# Nanobody designs against KefF

The target is KefF, the ancillary protein of a K+/H+ antiporter.

Target sequence: MKNILVLFSHPKFEKSRANVILVDKIKDKEGVTFHDLYERYPDFNIDVDAEKALMSAHDIIIFHHPFYWYSCPPLMKQWIDVVLEFGWAYGPNGTALQSKKCLNVITTGGSRELYCSQGSNSYSVTEFLRPFEQTANLCGMQYLPPFAVMGTHRIPIEELHAYAEQYDRLLDVLQQNLKRADVRGFSFINDIPQLQTTDKI

Starting nanobody, numbered sequentially along the chain: QVQLQESGGGLVQAGGSLRLSCVASGRITDSNAMVWFRQAPGKERKFVAAILYKKTYYAESVKGRFTISRDNAKNTVHLQMNSLKPEDTAVYYCHSYDSRTGGAYWGKGTQVTVSS

Co-folded model of the target and the binder:
């Protein structure tokens, strides 16, 4: 069974209806390490060696964050900038992350239709996440499609709980060694058959 | 607050064996990521081995020679080092992360010296 590291980054977590529900569902799950970056590093003084230790003890890395300004909160960017070092994560002898899987888990107030060439945001979520994808590729990780919780400004709380159940199932599937072929052709990992539960069949 | 104390280092000839121990002052459970790092003089710390739940992880340079194990009843993690090489010479550090509290701790290290 694979170990999952959830790198959680939210500067105002307690005020996020969506993230409180999602995190509460998964934070105590066996084989899942929930790592709250803003709680651990409110001053942005990241202990790089400690973060490398965490990365080394996990098979799957999840960047879980709100989709702030089409990207992530600044502490997650700081984490990426200082933890993913030359000669460790990439470059000569930089093989520490080879073959690990990674993906983004994002929350956004907007709906899926806003993220296309005809929508107000002009680009898909996948296109906005290209920097994460390329970062993963440079480090030799297998980048998977994102899990997206969308419409969080407007959807009812019952739908947020449904997303949380889907997130829990995603973690089960990832722990059972989800293959890259299983996600081929999907823009969102939400949509793979393995996440479509018996209550939909 | 957890304190970590490494022991078992020393001088050994190439091809020999050593067993390192890391004793924690607080409770260790399977949810603690326990990691060994090493640091050669003038070099950065490098990952050696880790244990989390029932899985173990090894750097390629030590795979097949080193074995990490844990005894939660004694709050202890071990690193069995066999077929030691001069390039294994370093200070070995124990590191603990507790996902329930977010606490992360480093030991003070133990010296391993492998002579040819």
């Amino acid at each position: 069974m694979k170990n999952i590291l959830v790198l959680f980054s939210h500067p105002k977590f307690e005020k996020s209806r969506a993230n409180v529900i999602l995190v509460d569902k998964i934070k105590d799950k066996e084989g899942v390490t929930f790592h709250d970056l803003y709680e651990r590093y409110p001053d942005f003084n990241i202990d790089v060696d400690a973060e490398k230790a965490l990365m080394s003890a996990h098979d799957i890395i999840i960047f879980h964050h709100p989709f702030y300004w089409y990207s992530c909160p600044p502490l997650m960017k700081q984490w990426i900038d200082v933890v993913l070092e030359f000669g460790w994560a990439y470059g000569p002898n930089g093989t520490a992350l080879q073959s690990k899987k990674c993906l983004n888990v994002i929350t956004t107030g907007g709906s899926r239709e806003l993220y296309c060439s005809q929508g107000s945001n002009s680009y898909s979520v996948t296109e906005f996440l290209r920097p994460f994808e390329q970062t993963a590729n440079l480090c030799g990780m297998q980048y998977l499609p994102p899990f997206a919780v969308m419409g969080t400004h407007r959807i009812p709380i019952e739908e947020l709980h449904a997303y949380a159940e889907q997130y829990d199932r995603l973690l089960d599937v990832l722990q059972q060694n989800l293959k890259r072929a299983d996600v081929r052709g999907f823009s969102f990992i939400n949509d793979i058959p393995q996440l479509q539960t018996t209550d939909k069949i | 607050q957890v304190q970590l104390q490494e022991s078992g280092g020393g001088l050994v000839q190439a091809g020999g064996s050593l067993r390192l121990s890391c004793v924690a002052s607080g409770r260790i459970t399977d949810s603690n990521a326990m990691v060994w790092f090493r640091q050669a003089p003038g070099k950065e710390r490098k990952f050696v081995a880790a244990i989390l739940y029932k899985k173990t992880y090894y750097a390629e340079s030590v795979k097949g020679r080193f074995t990490i194990s844990r005894d939660n009843a004694k709050n202890t993690v071990h690193l069995q080092m066999n077929s030691l090489k001069p390039e294994d010479t370093a200070v070995y550090y124990c590191h603990s992360y507790d996902s329930r509290t977010g606490g992360a701790y480093w030991g003070k290290g133990t010296q391993v010296t492998v002579s040819s």

All structures and binding outcomes here are computed predictions, and none comes from an experiment.

## Design 1: tryptophan in place of Tyr57

With tryptophan at this CDR2 position, the design ranks far lower than the starting baseline. Tyr57 lies against target Ala57, His58 and Asp59, hydrogen bonding to Asn3, Asp59 and the Ala57 backbone. The variant cannot be placed reliably, perhaps because the larger ring lacks the hydroxyl.

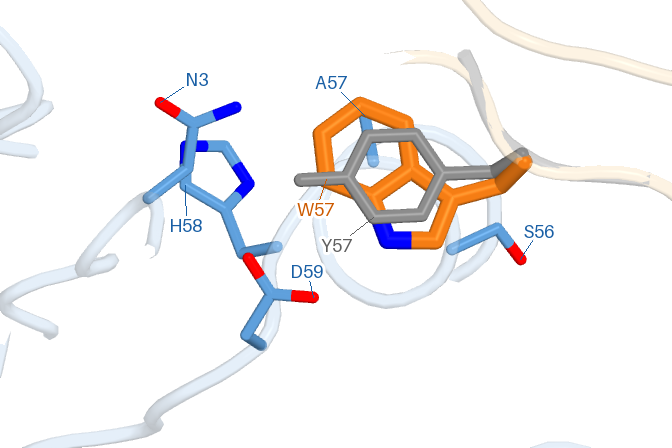
Tryptophan in place of Tyr57, overlaid on the baseline pose near target Asn3 and Ser56 to Asp59, with the old side chain gray, the new one orange and target residues blue. In every panel, a dashed line is a polar contact in that particular model; some don't hold up in repeat predictions, and the text doesn't count them.

## Design 2: serine in place of Tyr53

Serine at position 53 of CDR2 is predicted to be deleterious. The tyrosine rests on Glu30 and Gly31 in a target loop, which serine is probably too short to cover. The variant's position on the target is uncertain.

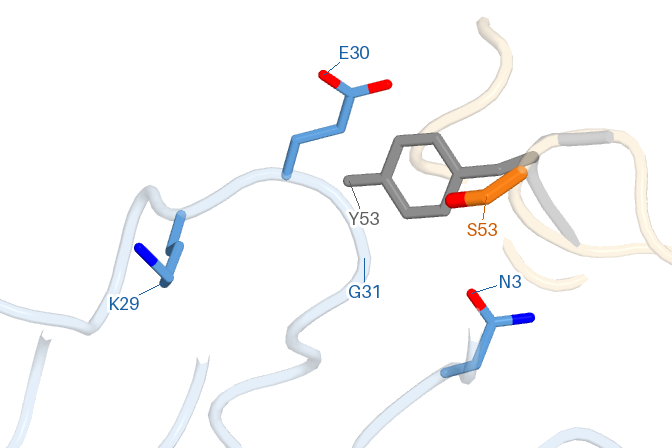
Serine in place of Tyr53, near target Glu30 and Gly31.

## Design 3: alanine in place of Tyr53, tryptophan in place of Tyr57, arginine in place of Tyr97

Predicted binding is much weaker with these mutations, and no dependable pose emerges. Besides both CDR2 tyrosines, they remove Tyr97 of CDR3, which touches target Thr33 and Leu54 and hydrogen bonds to His35. Tryptophan at 57 is damaging alone, so the other mutations cannot be judged.

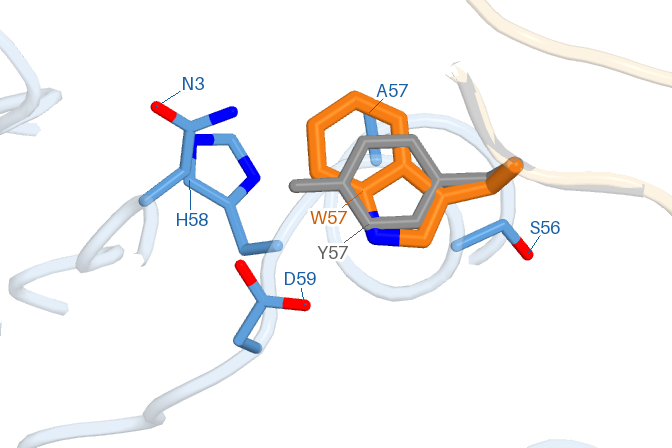
Tryptophan in place of Tyr57, overlaid on the baseline pose near target Asn3, Ala57 and Asp59.

## Design 4: tryptophan in place of Val35

The modelled interface deteriorates sharply with tryptophan at this CDR1 position. Val35 meets Ala53 on a target helix, where there may be no room for a bulky ring. The model cannot settle on a placement for the variant.

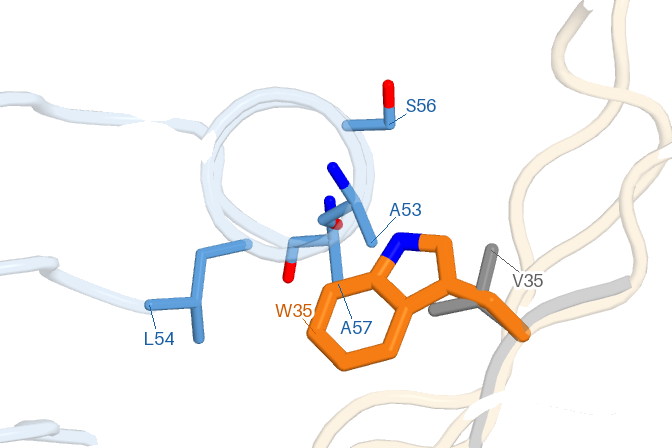
Tryptophan in place of Val35, overlaid on the baseline pose near target Ala53 and Leu54.

## Design 5: threonine in place of Asn32, phenylalanine in place of Tyr53, threonine in place of Ser99

This combination ranks higher and becomes the baseline. Position 32 in CDR1 makes no lasting contact before or after. The ring at 53 shifts from target Glu30 and Gly31 to Gly31 and Val32, while Thr99 in CDR3 stays against target Thr33.

Binder Arg100 now meets target Asp28 and hydrogen bonds to the Lys27 and Lys29 backbone. Binder Leu52 no longer leans on target Asn3, nor binder Tyr97 on target Thr33. The gain cannot be assigned to one mutation.

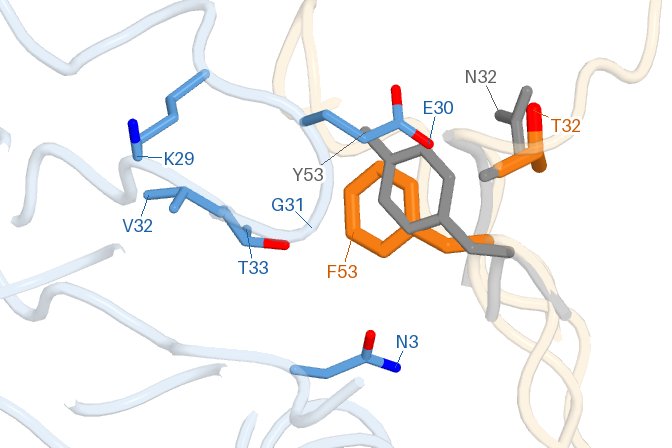
Phenylalanine in place of Tyr53 and threonine in place of Asn32, with target Glu30 to Thr33.

## Design 6: serine in place of Phe53, serine in place of Arg100, leucine in place of Gly102

Together these are predicted to be highly deleterious, leaving the pose unresolved. They remove the ring covering target Gly31 and Val32, and the CDR3 arginine that bonds to the backbone of target Lys27, Lys29 and Val32. Gly102 only grazes target Arg40. Either serine could plausibly account for the drop.

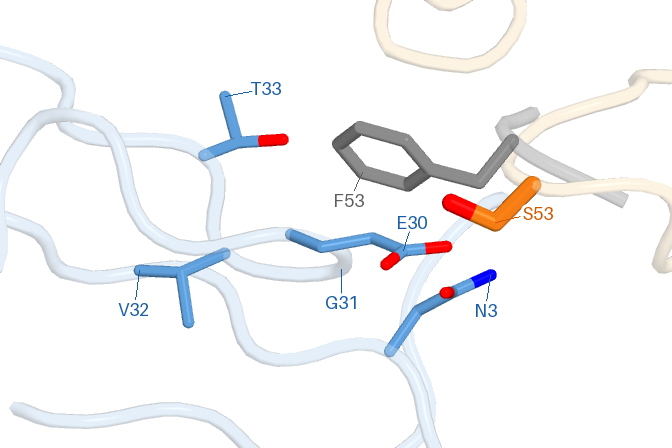
Serine in place of Phe53, near target Gly31 and Val32.

## Design 7: glutamate in place of Tyr97

Glutamate at 97 ranks far below the baseline. Tyr97 hydrogen bonds to target His35 and lies against Leu54, and losing the ring may leave this patch poorly filled. There is no trustworthy pose to confirm that.

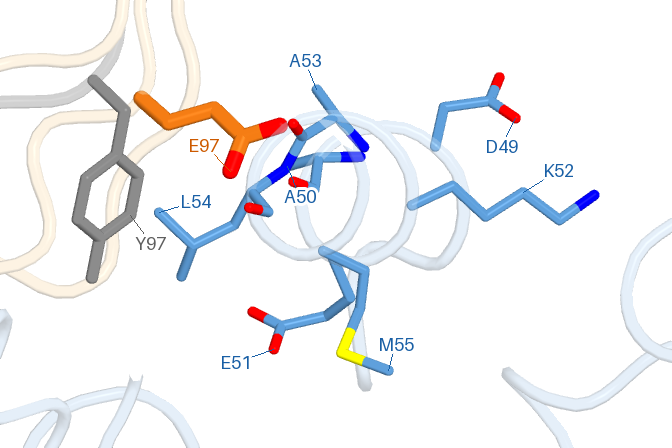
Glutamate in place of Tyr97, overlaid on the baseline pose near target Ala50, Glu51 and Leu54.

## Design 8: glutamine in place of Leu52, arginine in place of Lys55, aspartate in place of Tyr57

These CDR2 mutations make predicted binding much weaker, with no reliable placement. In the baseline, Leu52 touches target Ala57 and His58 and bonds through its backbone to Asn3, while Lys55 forms a salt bridge with target Asp59. Aspartate at 57 would give up the tyrosine's reach and might repel Asp59, though its effect is not isolated.

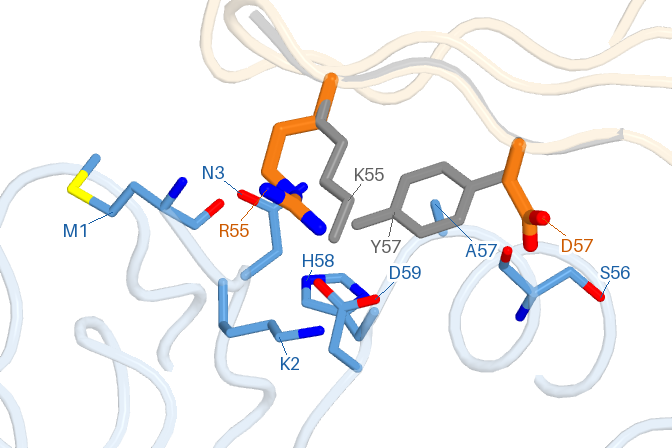
Aspartate in place of Tyr57 and arginine in place of Lys55, overlaid on the baseline pose near target Lys2, Asn3 and Asp59.

## Design 9: leucine in place of Ala33

The modelled interface improves with leucine at this CDR1 position, which is carried forward. Alanine makes no consistent contact, whereas leucine reaches Leu54 and Ala57 on the target helix, apparently filling a hydrophobic gap. Binder Ala50 and Leu52 ease away from target Ala57, and binder Tyr57 trades target His58 for Ser56.

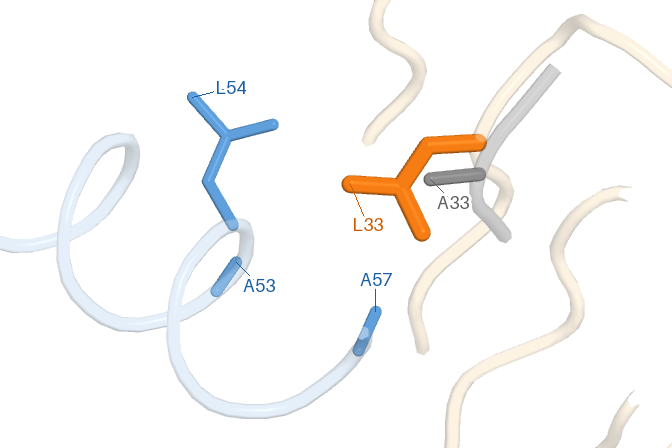
Leucine in place of Ala33, with target Ala53, Leu54 and Ala57.

## Design 10: serine in place of Arg100

On its own, serine at 100 ranks much lower. The arginine lies along target Asp28 and hydrogen bonds to the backbone of Lys27, Lys29 and Val32. Serine keeps no stable contact, which suggests that this loop calls for a long hydrogen-bond donor.

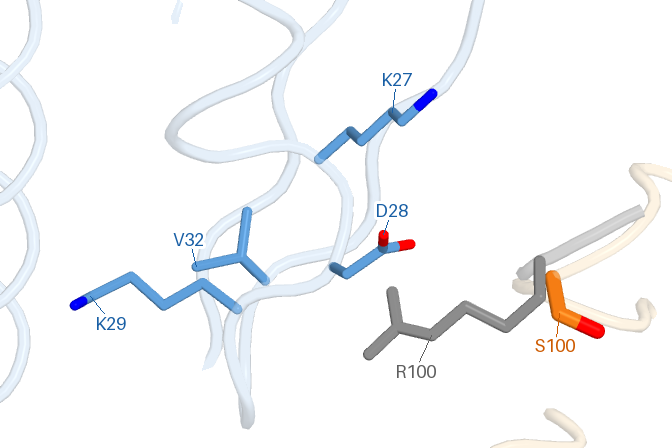
Serine in place of Arg100, with target Lys27, Asp28, Lys29 and Val32.

## Design 11: methionine in place of Tyr57

Methionine at 57 is predicted to be strongly deleterious. It still touches target Ala57 but makes none of the tyrosine's hydrogen bonds. Binder Leu52 also loses its backbone bond to target Asn3, and framework Phe47 leaves target Ser56. Hydrophobic contact alone seems insufficient here.

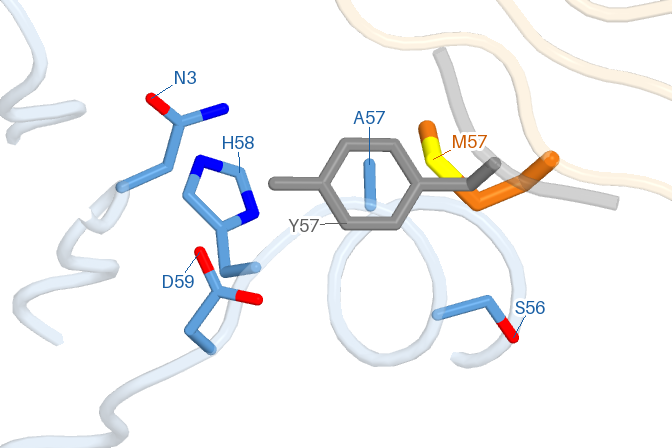
Methionine in place of Tyr57, with target Asn3, Ala57 and Asp59.

## Design 12: valine in place of Ala50

Predicted binding is weaker with valine at this CDR2 position. Alanine only brushes target Ala57, while valine makes firm contact and brings binder Leu52 against it too. Binder Lys55 gains a hydrogen bond to the target Met1 backbone. These favorable-looking contacts do not explain the decline.

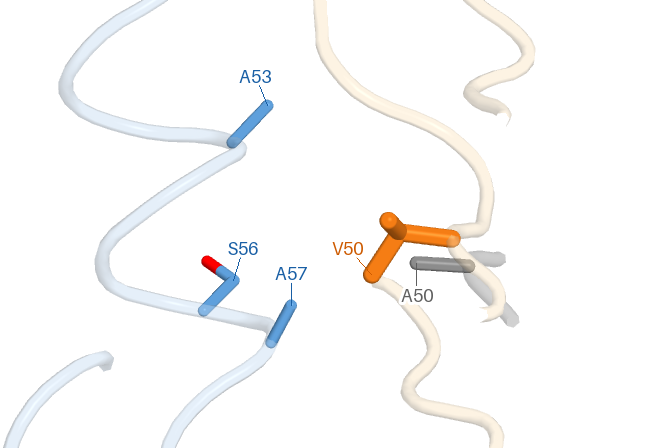
Valine in place of Ala50, with target Ala53, Ser56 and Ala57.

## Design 13: tyrosine in place of Phe53, isoleucine in place of Tyr97, serine in place of Thr99

The modelled interface deteriorates markedly with this set. Tyr53 returns to target Glu30 and hydrogen bonds to the Gly31 backbone, and Ser99 remains on target Thr33. Ile97 keeps target Leu54 but loses His35. Binder Arg100 also loses its bonds to target Lys29 and Val32, which may matter, but no single mutation can be blamed.

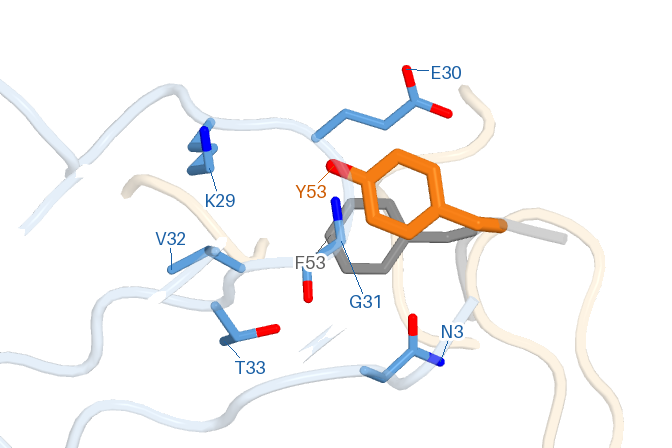
Tyrosine in place of Phe53, with target Glu30, Gly31 and Val32.

## Design 14: phenylalanine in place of Tyr57

Phenylalanine at 57 ranks lower than the baseline. The ring still meets target Ala57, but the hydrogen bonds to target Asn3, Asp59 and the Ala57 backbone disappear. Only the hydroxyl differs, which points to its importance. A new bond from binder Lys55 to the target Met1 backbone does not compensate.

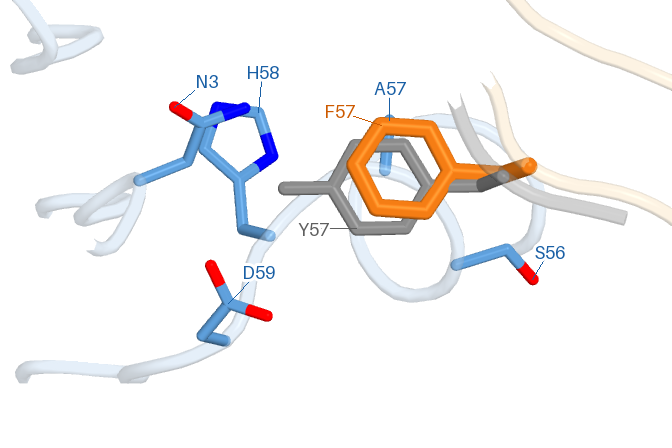
Phenylalanine in place of Tyr57, with target Asn3, Ala57 and Asp59.

## Design 15: phenylalanine in place of Leu52

A ring at 52 makes predicted binding far weaker, and the pose becomes uncertain. Leu52 sits against target His58 with its backbone bonded to target Asn3. A larger, stiffer side chain may prevent that close approach.

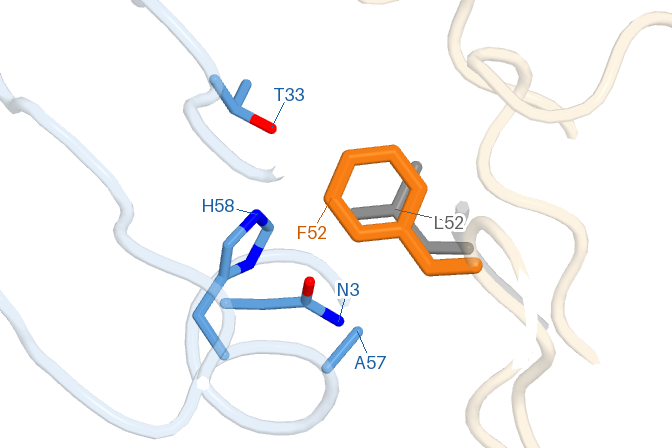
Phenylalanine in place of Leu52, with target Asn3 and His58.

## Design 16: glutamate in place of Tyr97

On the current baseline, glutamate at 97 is predicted to be beneficial and is kept. It gives up target His35, retains Leu54 and gains Ala50, although it sits near the like-charged target Glu51. Binder Thr99 now hydrogen bonds to the target Phe34 backbone. Binder Leu33 reaches target Ala53 as binder Val35 leaves it, and a repulsion between framework Glu44 and target Glu85 disappears.

The same mutation ranks far lower in design 7, whose baseline differs only in having alanine at 33. Leu33 may supply enough hydrophobic contact to make the tyrosine dispensable.

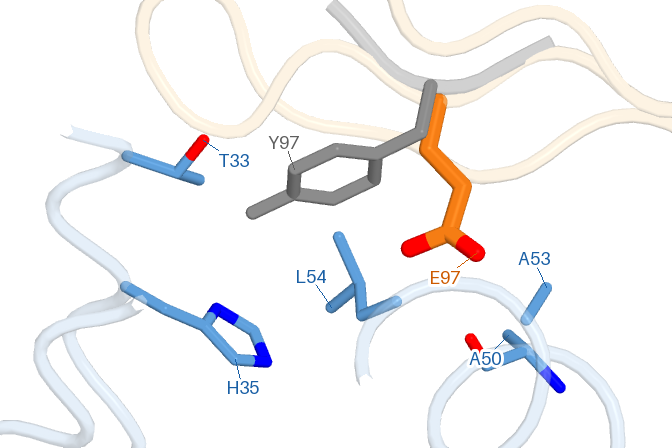
Glutamate in place of Tyr97, with target His35, Ala50 and Leu54.

## Design 17: phenylalanine in place of Tyr57

With Glu97 present, phenylalanine at 57 ranks far lower. Again the hydrogen bonds vanish, leaving only contact with target Ala57. Binder Leu52 also loses its backbone bond to target Asn3, and framework Phe47 leaves target Ser56. The hydroxyl appears to hold the surrounding interface in register.

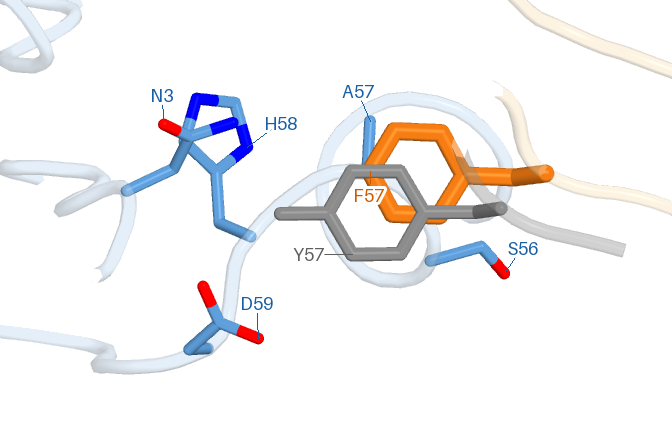
Phenylalanine in place of Tyr57, with target Asn3 and Ser56 to Asp59.

## Design 18: asparagine in place of Leu52, threonine in place of Phe53, asparagine in place of Arg100

This trio is predicted to be severely deleterious and yields no credible placement. Small polar residues replace Leu52, which touches target Ala57 and His58, and Phe53, which covers target Gly31 and Val32. Arg100 only skims the target in this baseline, so lost CDR2 packing is a plausible, unproven cause.

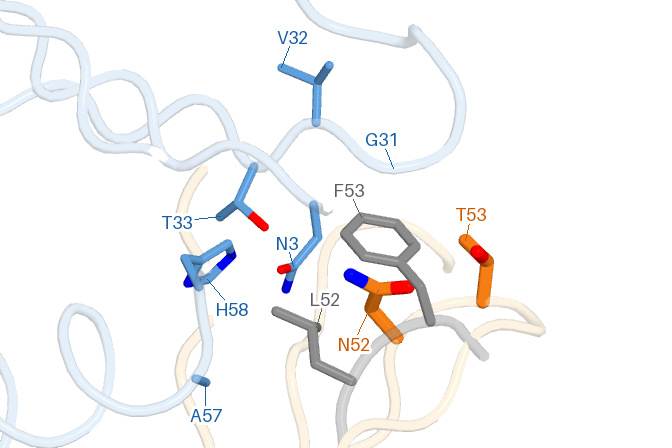
Asparagine in place of Leu52 and threonine in place of Phe53, with target Gly31, Val32, Ala57 and His58.

## What the predictions favor

Design 16 is the best overall, ranking far higher than the start with a confidently modelled interface. It carries Thr32, Leu33, Phe53, Glu97 and Thr99.

Final sequence: QVQLQESGGGLVQAGGSLRLSCVASGRITDSTLMVWFRQAPGKERKFVAAILFKKTYYAESVKGRFTISRDNAKNTVHLQMNSLKPEDTAVYYCHSEDTRTGGAYWGKGTQVTVSS

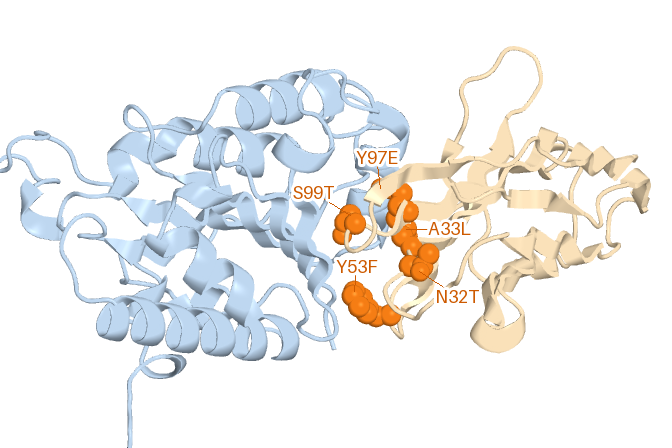
The final complex, with the target pale blue, the binder pale orange and side chains that differ from the start as orange spheres.

The predictions favor a CDR2 anchored by Tyr57, whose hydroxyl suits the polar site around target Asn3 and Asp59, with binder Lys55 providing a salt bridge to Asp59. They also favor leucine at binder position 52 against target His58, and an aromatic ring at 53 over target Gly31 and Val32.

The target helix suits moderate hydrophobic bulk, supplied by binder Leu33 with framework Phe37 and Phe47. In CDR3, Thr99 lies along the target strand, and Glu97 is favored only alongside Leu33. Arg100 is worth retaining because serine there is costly, although its contacts fade in the final model.

The binder mutations to avoid are replacements of Tyr57, small polar residues at 53, and added bulk at 35, 50 or 52.